The target was a xylose isomerase-like TIM barrel domain-containing protein.

Target sequence: MTLVDRIGFDAGGAKLEDSLETAIAHGFHYLDFSAECGPNRLDSWSPERANTVREICSRNDIHVSLHTSSGVNIAEVAPFVGDGVDQYLRGYVDLARLLDCHGVVVHGGYHFSSQLEARKTASVERLKRAVAYAEGQGVVLLLENLNFEPNDAEVHYLAHTVDECRLYFDAIPSAHLGWAFTVNHANLVPEGINGFLDAFGVDRIGEVRLADNLGDREVHLKPGQGNIDFQAMFSHLESSGYQKFYTMAFGSLEDKLEAREAFGEYRV

Starting nanobody, numbered sequentially along the chain: QVQLQESGGGLVQAGGSLRLSCAASGNKLGLIYIGWYRQAPGKEREFVAAILGEGLITYADSVKGRFTISRDNAKNTVYLQMNSLKPEDTAVYYCASDSPIYWGQGTQVTVSS

Folding the sequences together gives this model.
Amino acid sequence: MTLVDRIGFDAGGAKLEDSLETAIAHGFHYLDFSAECGPNRLDSWSPERANTVREICSRNDIHVSLHTSSGVNIAEVAPFVGDGVDQYLRGYVDLARLLDCHGVVVHGGYHFSSQLEARKTASVERLKRAVAYAEGQGVVLLLENLNFEPNDAEVHYLAHTVDECRLYFDAIPSAHLGWAFTVNHANLVPEGINGFLDAFGVDRIGEVRLADNLGDREVHLKPGQGNIDFQAMFSHLESSGYQKFYTMAFGSLEDKLEAREAFGEYRV
Amino acid sequence: QVQLQESGGGLVQAGGSLRLSCAASGNKLGLIYIGWYRQAPGKEREFVAAILGEGLITYADSVKGRFTISRDNAKNTVYLQMNSLKPEDTAVYYCASDSPIYWGQGTQVTVSS
């Protein structure tokens, strides 16, 4: 596969079969999608539907990943609610097994500027349990480095710095815990894109998520509208031996098609 | 993409050893995910061992302490050293790469009592 063949898109909550049609029509070989609600909801999958999706993907050389919701807090500490979060993660792993997914992007959760250590512990222990379950199913979870939030935000994400991501990777030394590297999130912290790559390398990365920003807050701008040097970022990843997928997480389909063409002109 | 070929299977007595190899062609494996899975007749495929990067290694409980996975990047090959083999280890062994997306054809391991 060329670099361009490895650049896919975030399909979100759109019906997966419709997103696969889009991928076929425009020569994409990768996408990620959400199973939170609507037509892809975790509890809506029959064996027949799953067989159809696997057949479409196999026939067209399309790979898919799941992306869990930021609204479901794996750092949950409340009784009963936490058990539901464990079940939610297992549900995503089960669907990933059913669809032969490349991976499942997961968040480290969040806190309300309180109970930080308890929430870190809950998050790490819950992810450890989810990874153990995923090991048995042959599924890889991809911890996403999350975005910085300003001091006055209602929630603050865990796993948004190199040190916080390292906490998870050190606590869970498993081949079934990889990394969803979100470059726009890295651009919001002092470590930056290069600081994350220096800390973790590329071998753990299962998906690189692409959007632009100005380094000051979480937005999903088109490449070129912020300050991320995408040419340098692609060159760094590719020269380091990265061979997996990129996901465009910005704009309309037309914006994504334009960006993919521009990325294809890069010297990497 | 990566093409994977398993070798090293065969017939062995219980208590014996085998070393399986997973050789890649097409692209270099680098330090990507390589996993070993096995499937016995009439059973579902099950995880055996995996390696990611230079040394992130996971074993299934049933093989821990008896099996060792290793990587030789110069030869673009991942190995599964299987010691103290039991009849229950009899299966077709598959290697898989890239979380795991690409699969080899499999190699038969038969452990006689």

All structures and effects described here were computed by comparing predicted interfaces, and none was measured.

Modelling suggested that L52→F, in the binder's CDR2, hindered recognition of the target. Neither this variant nor the starting design, which served as the first reference, settled into a reliable pose, so no contact could explain the cost of the larger aromatic side chain. L52 was kept.

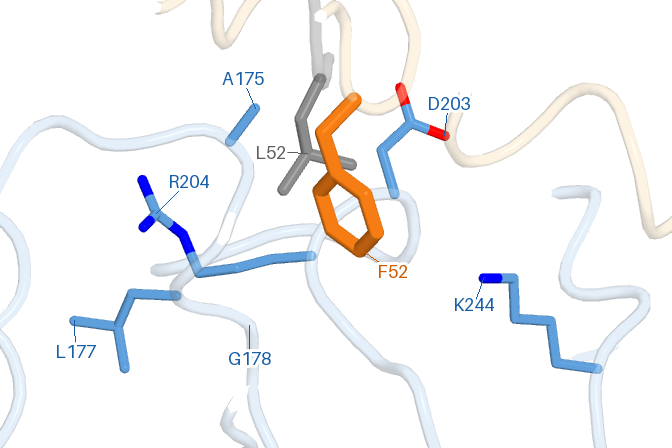
Binder replacement L52→F near target A175, D203 and R204, with the old side chain in gray, the new one in orange and target residues in blue. These views use one predicted model apiece and draw its polar contacts as dashes; the text follows the consensus of the predictions, so the two can differ.

With I51→L, also in CDR2, the binder was expected to underperform the reference. The replacement preserved size and hydrophobicity while moving the branch point of the side chain, but the pose remained too uncertain to interpret. I51 stayed.

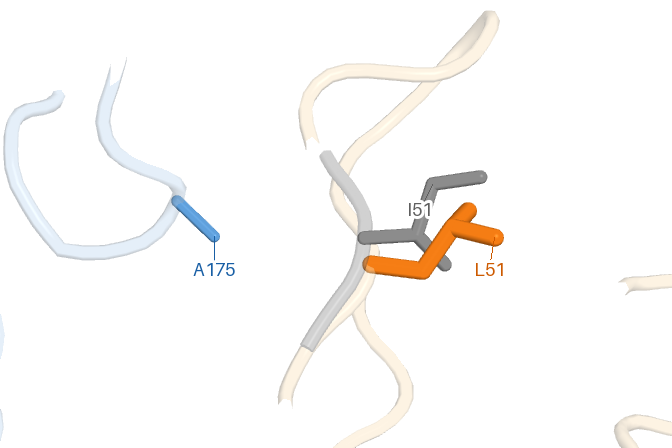
Binder replacement I51→L, with target A175.

For Y33→S in CDR1, the predicted outcome was a loss of affinity. Serine retained a hydroxyl group but gave up the ring and most of the reach of tyrosine. Again there was no dependable pose to show why this mattered, and the tyrosine was retained.

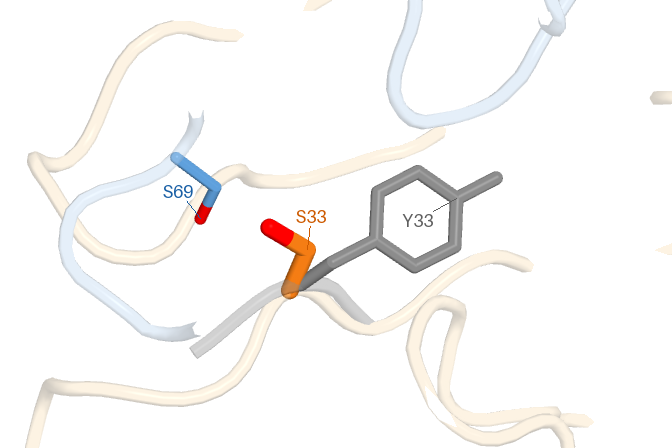
Y33→S with target S69, the old binder superimposed on the new pose.

D98→G, in CDR3, was computed to be worse. It removed a negative charge and allowed the backbone more freedom, but the placement of the binder was still unresolved and neither effect could be assessed. The variant was discarded.

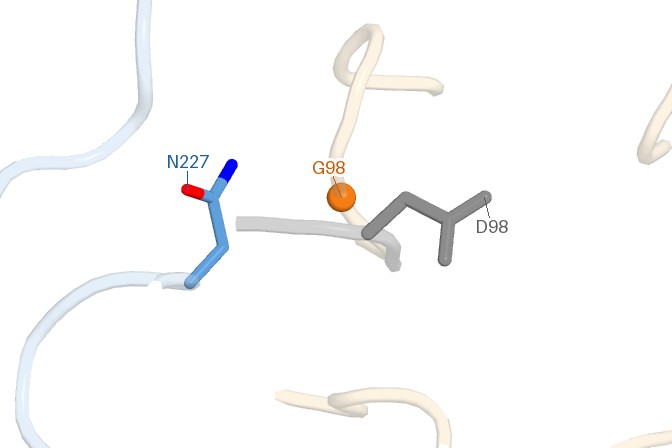
D98→G with target N227, the old binder overlaid on the new pose.

The model indicated that G53→E impaired recognition. A charged side chain at a glycine position can restrict a loop or crowd its neighbours, although no trustworthy contacts were available to test this for CDR2. The starting design remained the reference.

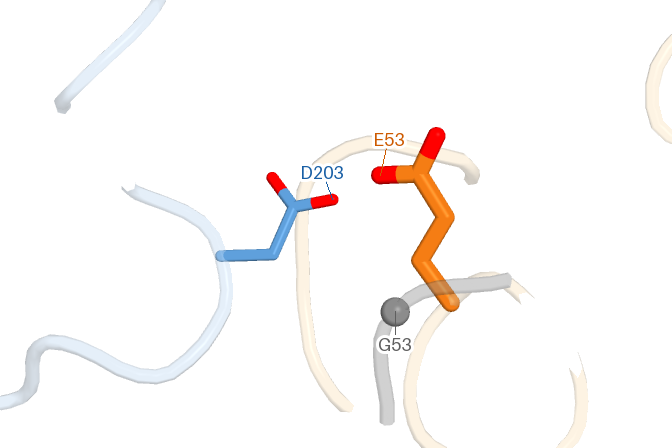
Binder replacement G53→E, with target D203.

Carrying L56→I in CDR2, the binder was predicted to outbind the reference. It now adopted a credible pose, in which I56 rested against the target loop residues S174 and R204. Isoleucine branches closer to the backbone than leucine, and this shape may have fitted better against the serine and the aliphatic part of the arginine. The variant became the reference.

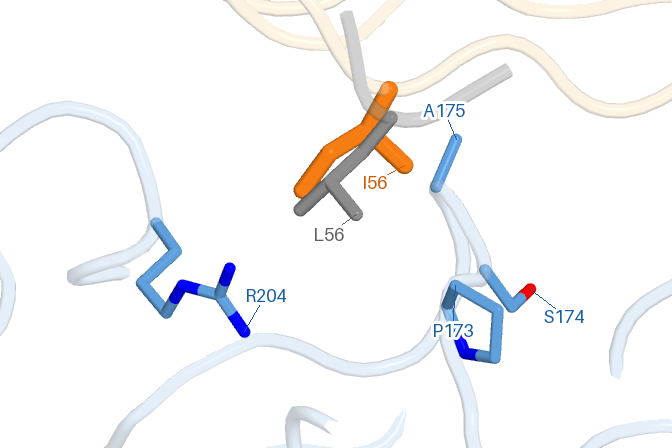
L56→I among target P173, S174, A175 and R204.

The expected result of I101→R, in CDR3, was a gain of affinity. The isoleucine had only grazed target C101, whereas the arginine formed a hydrogen bond to the backbone of target G138. Binder S99 lost its hydrogen bond to target H102. A long hydrogen-bond donor apparently suited this position, within reach of target backbone, better than a hydrophobic group with little to touch. R101 was carried forward.

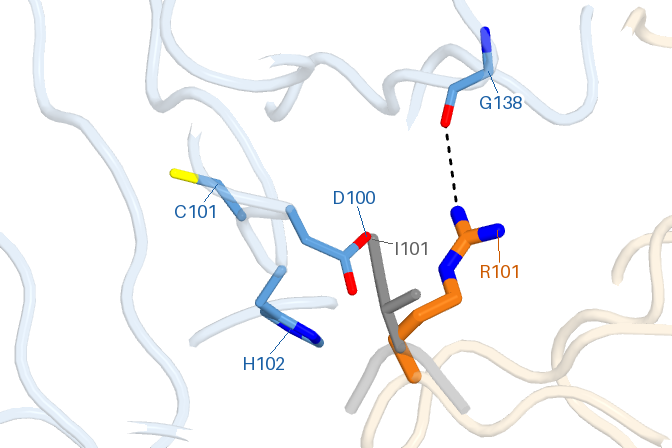
Binder replacement I101→R, with target D100, C101, H102 and G138.

G30→S, in CDR1, was judged worse in the prediction. The glycine had brushed target Q243, while the serine made no lasting contact. Elsewhere, binder Y33 gained packing against target V140 and binder T58 gained a hydrogen bond to target S174, but binder L52 came away from target R204. These mixed changes did not clearly explain the result, and the serine was not adopted.

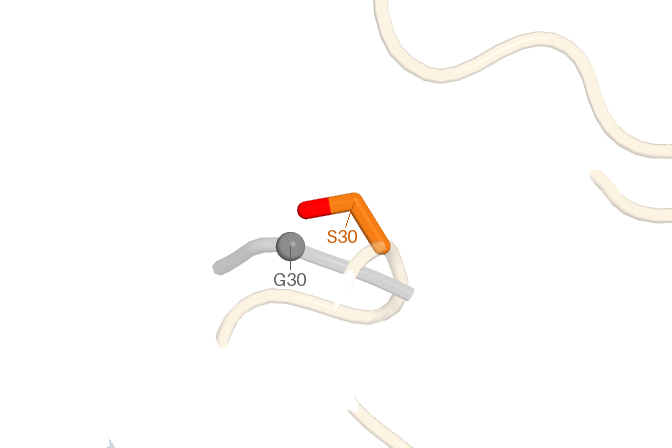
Binder replacement G30→S, with no target residue close enough to be drawn.

The model suggested that G30→T in CDR1, together with P100→G in CDR3, greatly enhanced recognition. The pose shifted. Binder P100 had lain against the target strand residues H63 and F245, whereas G100 made only glancing contact with target D100. T30 now packed against F245, in place of the glycine's faint contact with Q243. Binder Y33 reached target V140, and the framework residue Y37 exchanged its packing on target G138 for hydrogen bonds to the backbone of target E135 and G138. Binder I56 lost contact with target A175, and binder D98 lost a backbone hydrogen bond to target H102.

Threonine offers an aromatic ring a methyl group that serine lacks, and removing the proline may have let CDR3 relax into the new arrangement. Neither replacement was tested alone, however, so the gain belonged to the pair. Both entered the reference.

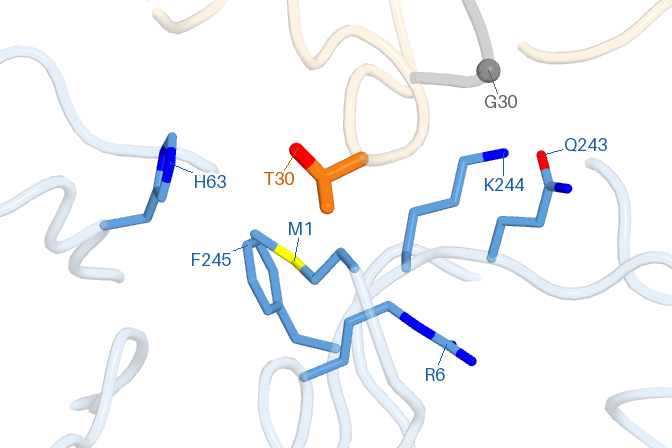
G30→T with target H63, Q243, K244 and F245, the old binder superimposed on the new pose.

With L31→R in CDR1 and S99→A in CDR3, the binder was expected to track the reference closely. L31 had scarcely met target K244. The arginine lay against target V202, formed a salt bridge with D203, and made hydrogen bonds involving the backbone with G241 and K244. A99 kept the serine's packing on target D100 and its backbone pairing with G138. Lacking the hydroxyl, it lost the hydrogen bond to the backbone of target C101, but its own backbone bonded to target R97.

Binder D98 also gained packing against target H102, and binder R101 a salt bridge with target D61. Against this, binder L29, I32 and L52 lost their packing on target Q243, K244 and R204, respectively. The new interactions seemed to be offset by those surrendered, and the reference was left unchanged.

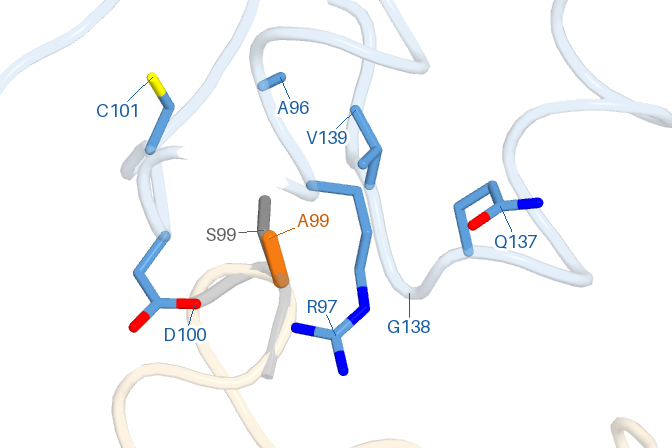
Binder replacement S99→A, with target R97, D100, C101 and G138.

For T58→S in CDR2, a loss of affinity was predicted. Serine reproduced the threonine's hydrogen bonds to target S174 and the backbone of A175, but binder Y33 no longer rested on A175. The threonine methyl may therefore have helped to orient the hydroxyl or support the surrounding packing. T58 was retained.

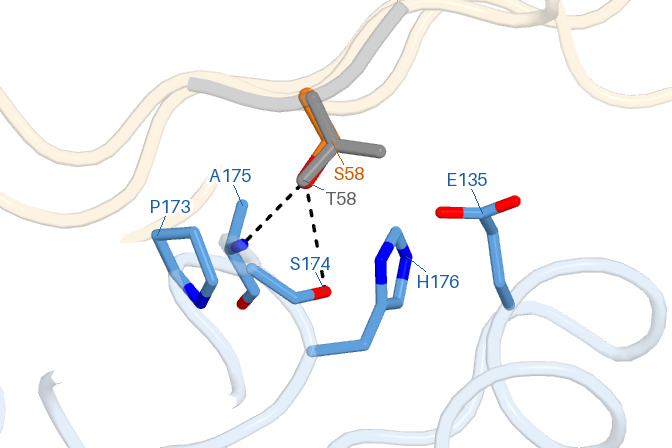
T58→S beside target S174, A175 and H176.

The combination of L52→T and T58→A, both in CDR2, was computed to be far worse, and no reliable pose survived. In the reference, L52 had packed against target A175 and R204, while T58 had bonded to S174 and the A175 backbone. Threonine offered less hydrophobic reach at position 52, and alanine had no hydroxyl at position 58. Either change could have loosened the hold on these target loops, and both were dropped.

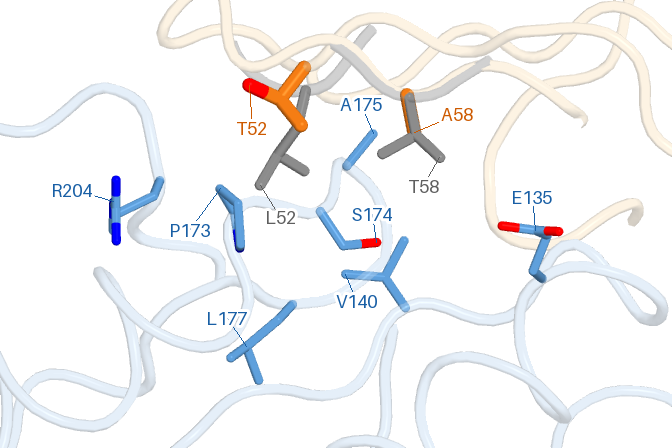
L52→T and T58→A with target S174, A175 and R204, the variant overlaid on the earlier design's pose.

Modelling indicated that I32→L in CDR1, with D98→N in CDR3, improved recognition. L32 preserved the isoleucine's contacts with target H102, G206 and K244 and extended them to V140. D98 had only skimmed target H63, D100, C101 and H102, whereas N98 formed hydrogen bonds to both the side chain and the backbone of H102. Binder Y33 and S99 gained packing against target G138 and C101, respectively, and an unfavorable approach between binder R45 and target R97 disappeared.

Leucine plausibly filled its site more fully. The asparagine amide, unlike a carboxylate, could donate hydrogen bonds and brought no negative charge near target D100. The individual contributions were not separated, and the pair became part of the reference.

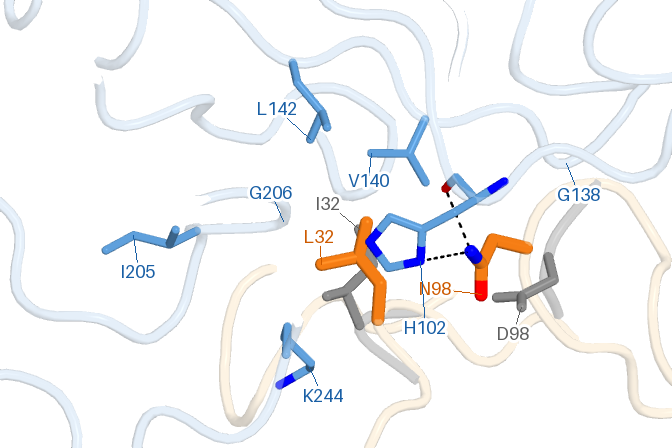
I32→L and D98→N, with target H102, V140, G206 and K244.

With L31→F and Y33→R in CDR1, the binder was predicted to fall far short of the reference, and its pose became indeterminate. L31 had been marginal, just reaching target K244. Y33 had been central, lying against target G138, V140, A175 and H176 and forming a hydrogen bond to H176. Placing a flexible, charged side chain on this largely nonpolar patch was the likelier cause, although an effect of F31 could not be excluded. Neither was kept.

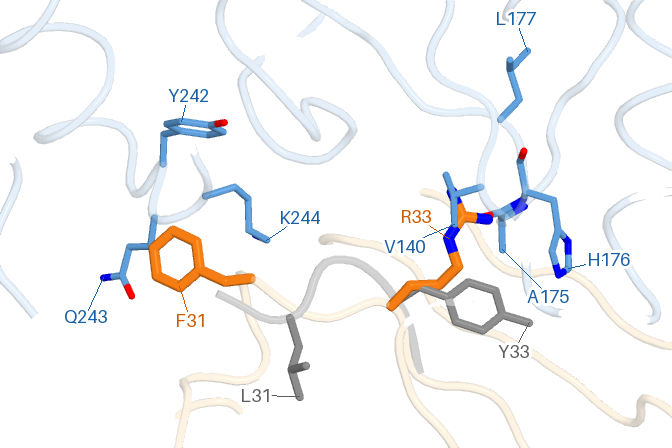
L31→F and Y33→R with target V140, A175, H176 and K244, the variant superimposed on the earlier design's pose.

The predicted outcome of E54→R with T58→N, in CDR2, was a large loss of affinity. No dependable pose remained. E54 had bonded to target D203 through its own backbone, so that contact did not explain a preference for either charge. Asparagine was polar, like T58, but differed in shape and may have been unable to preserve the bonds to target S174 and A175. The responsible replacement could not be identified, and the reference stood.

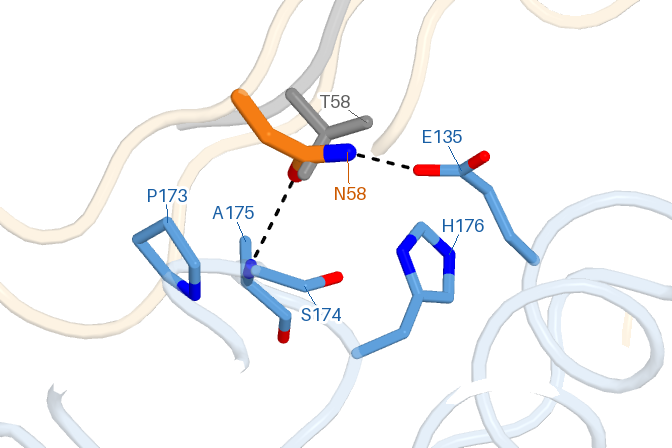
Binder replacement T58→N, with target S174, A175 and H176.

Y33→F, in CDR1, was computed to be far worse. The ring still lay against target G138, V140 and H176, but the hydrogen bond to H176 and the contact with A175 were gone. Binder L32 lost target G206, binder L52 lost target V140, and binder Y37 lost its bond to the G138 backbone, while binder N98 gained a bond to the backbone of target C101. Since only the hydroxyl had been removed, this group probably anchored the ring and, through it, the neighbouring contacts. Y33 was retained.

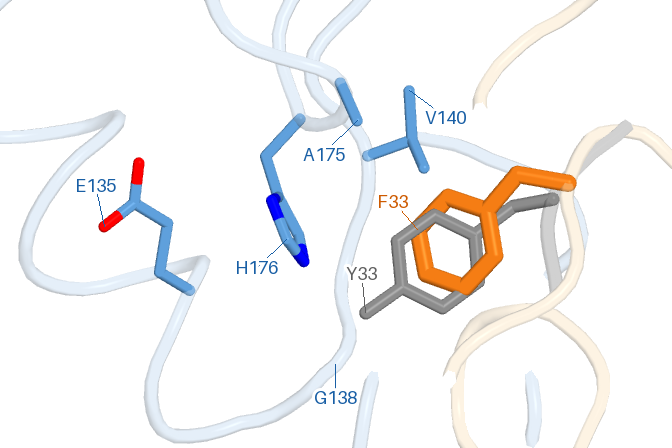
Y33→F among target G138, V140, A175 and H176.

The best design overall thus carried G30→T, I32→L, L56→I, D98→N, P100→G and I101→R. It was predicted to bind far better than the starting nanobody, with a confidently modelled interface.

Final sequence: QVQLQESGGGLVQAGGSLRLSCAASGNKLTLLYIGWYRQAPGKEREFVAAILGEGIITYADSVKGRFTISRDNAKNTVYLQMNSLKPEDTAVYYCASNSGRYWGQGTQVTVSS

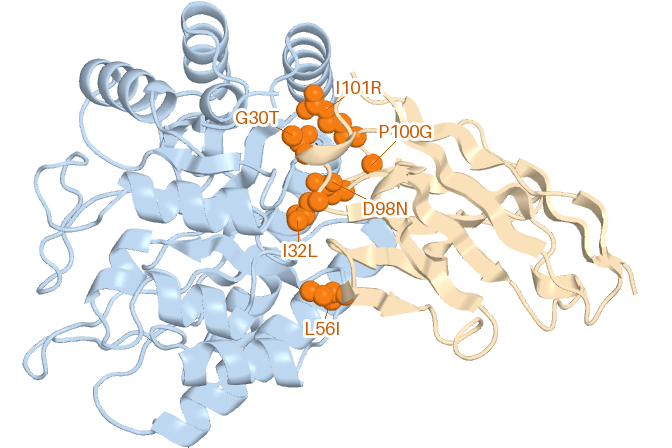
The final complex, with the target in pale blue, the binder in pale orange and side chains that differ from the start as orange spheres.

The predictions favored a binder that combined close packing with well-placed hydrogen bonds, many of them to target backbone. In CDR1, position 33 called for tyrosine, with its ring against target V140 and its hydroxyl bonded to H176. Beside it, L32 lay among target H102, V140, G206 and K244, and T30 met F245. In CDR2, the favored arrangement placed hydrophobic L52 and I56 against target R204 and the S174–A175 loop, with threonine at position 58 supplying both a hydroxyl and a methyl.

CDR3 was best served by polar side chains around a flexible G100. N98 bonded to target H102, S99 to the backbone around target C101 and G138, and R101, in the final pose, to the backbone of target C57 and I62. The framework also contributed, with Y37 bonded to the target G138 backbone and F47 against target E135 and H176. The evidence for T30 with G100, and for L32 with N98, applied only to the pairs.

The predictions argued most clearly against removing the hydroxyl of binder Y33 or replacing binder T58, even conservatively. They also showed no advantage in adding salt bridges when established packing was lost in exchange.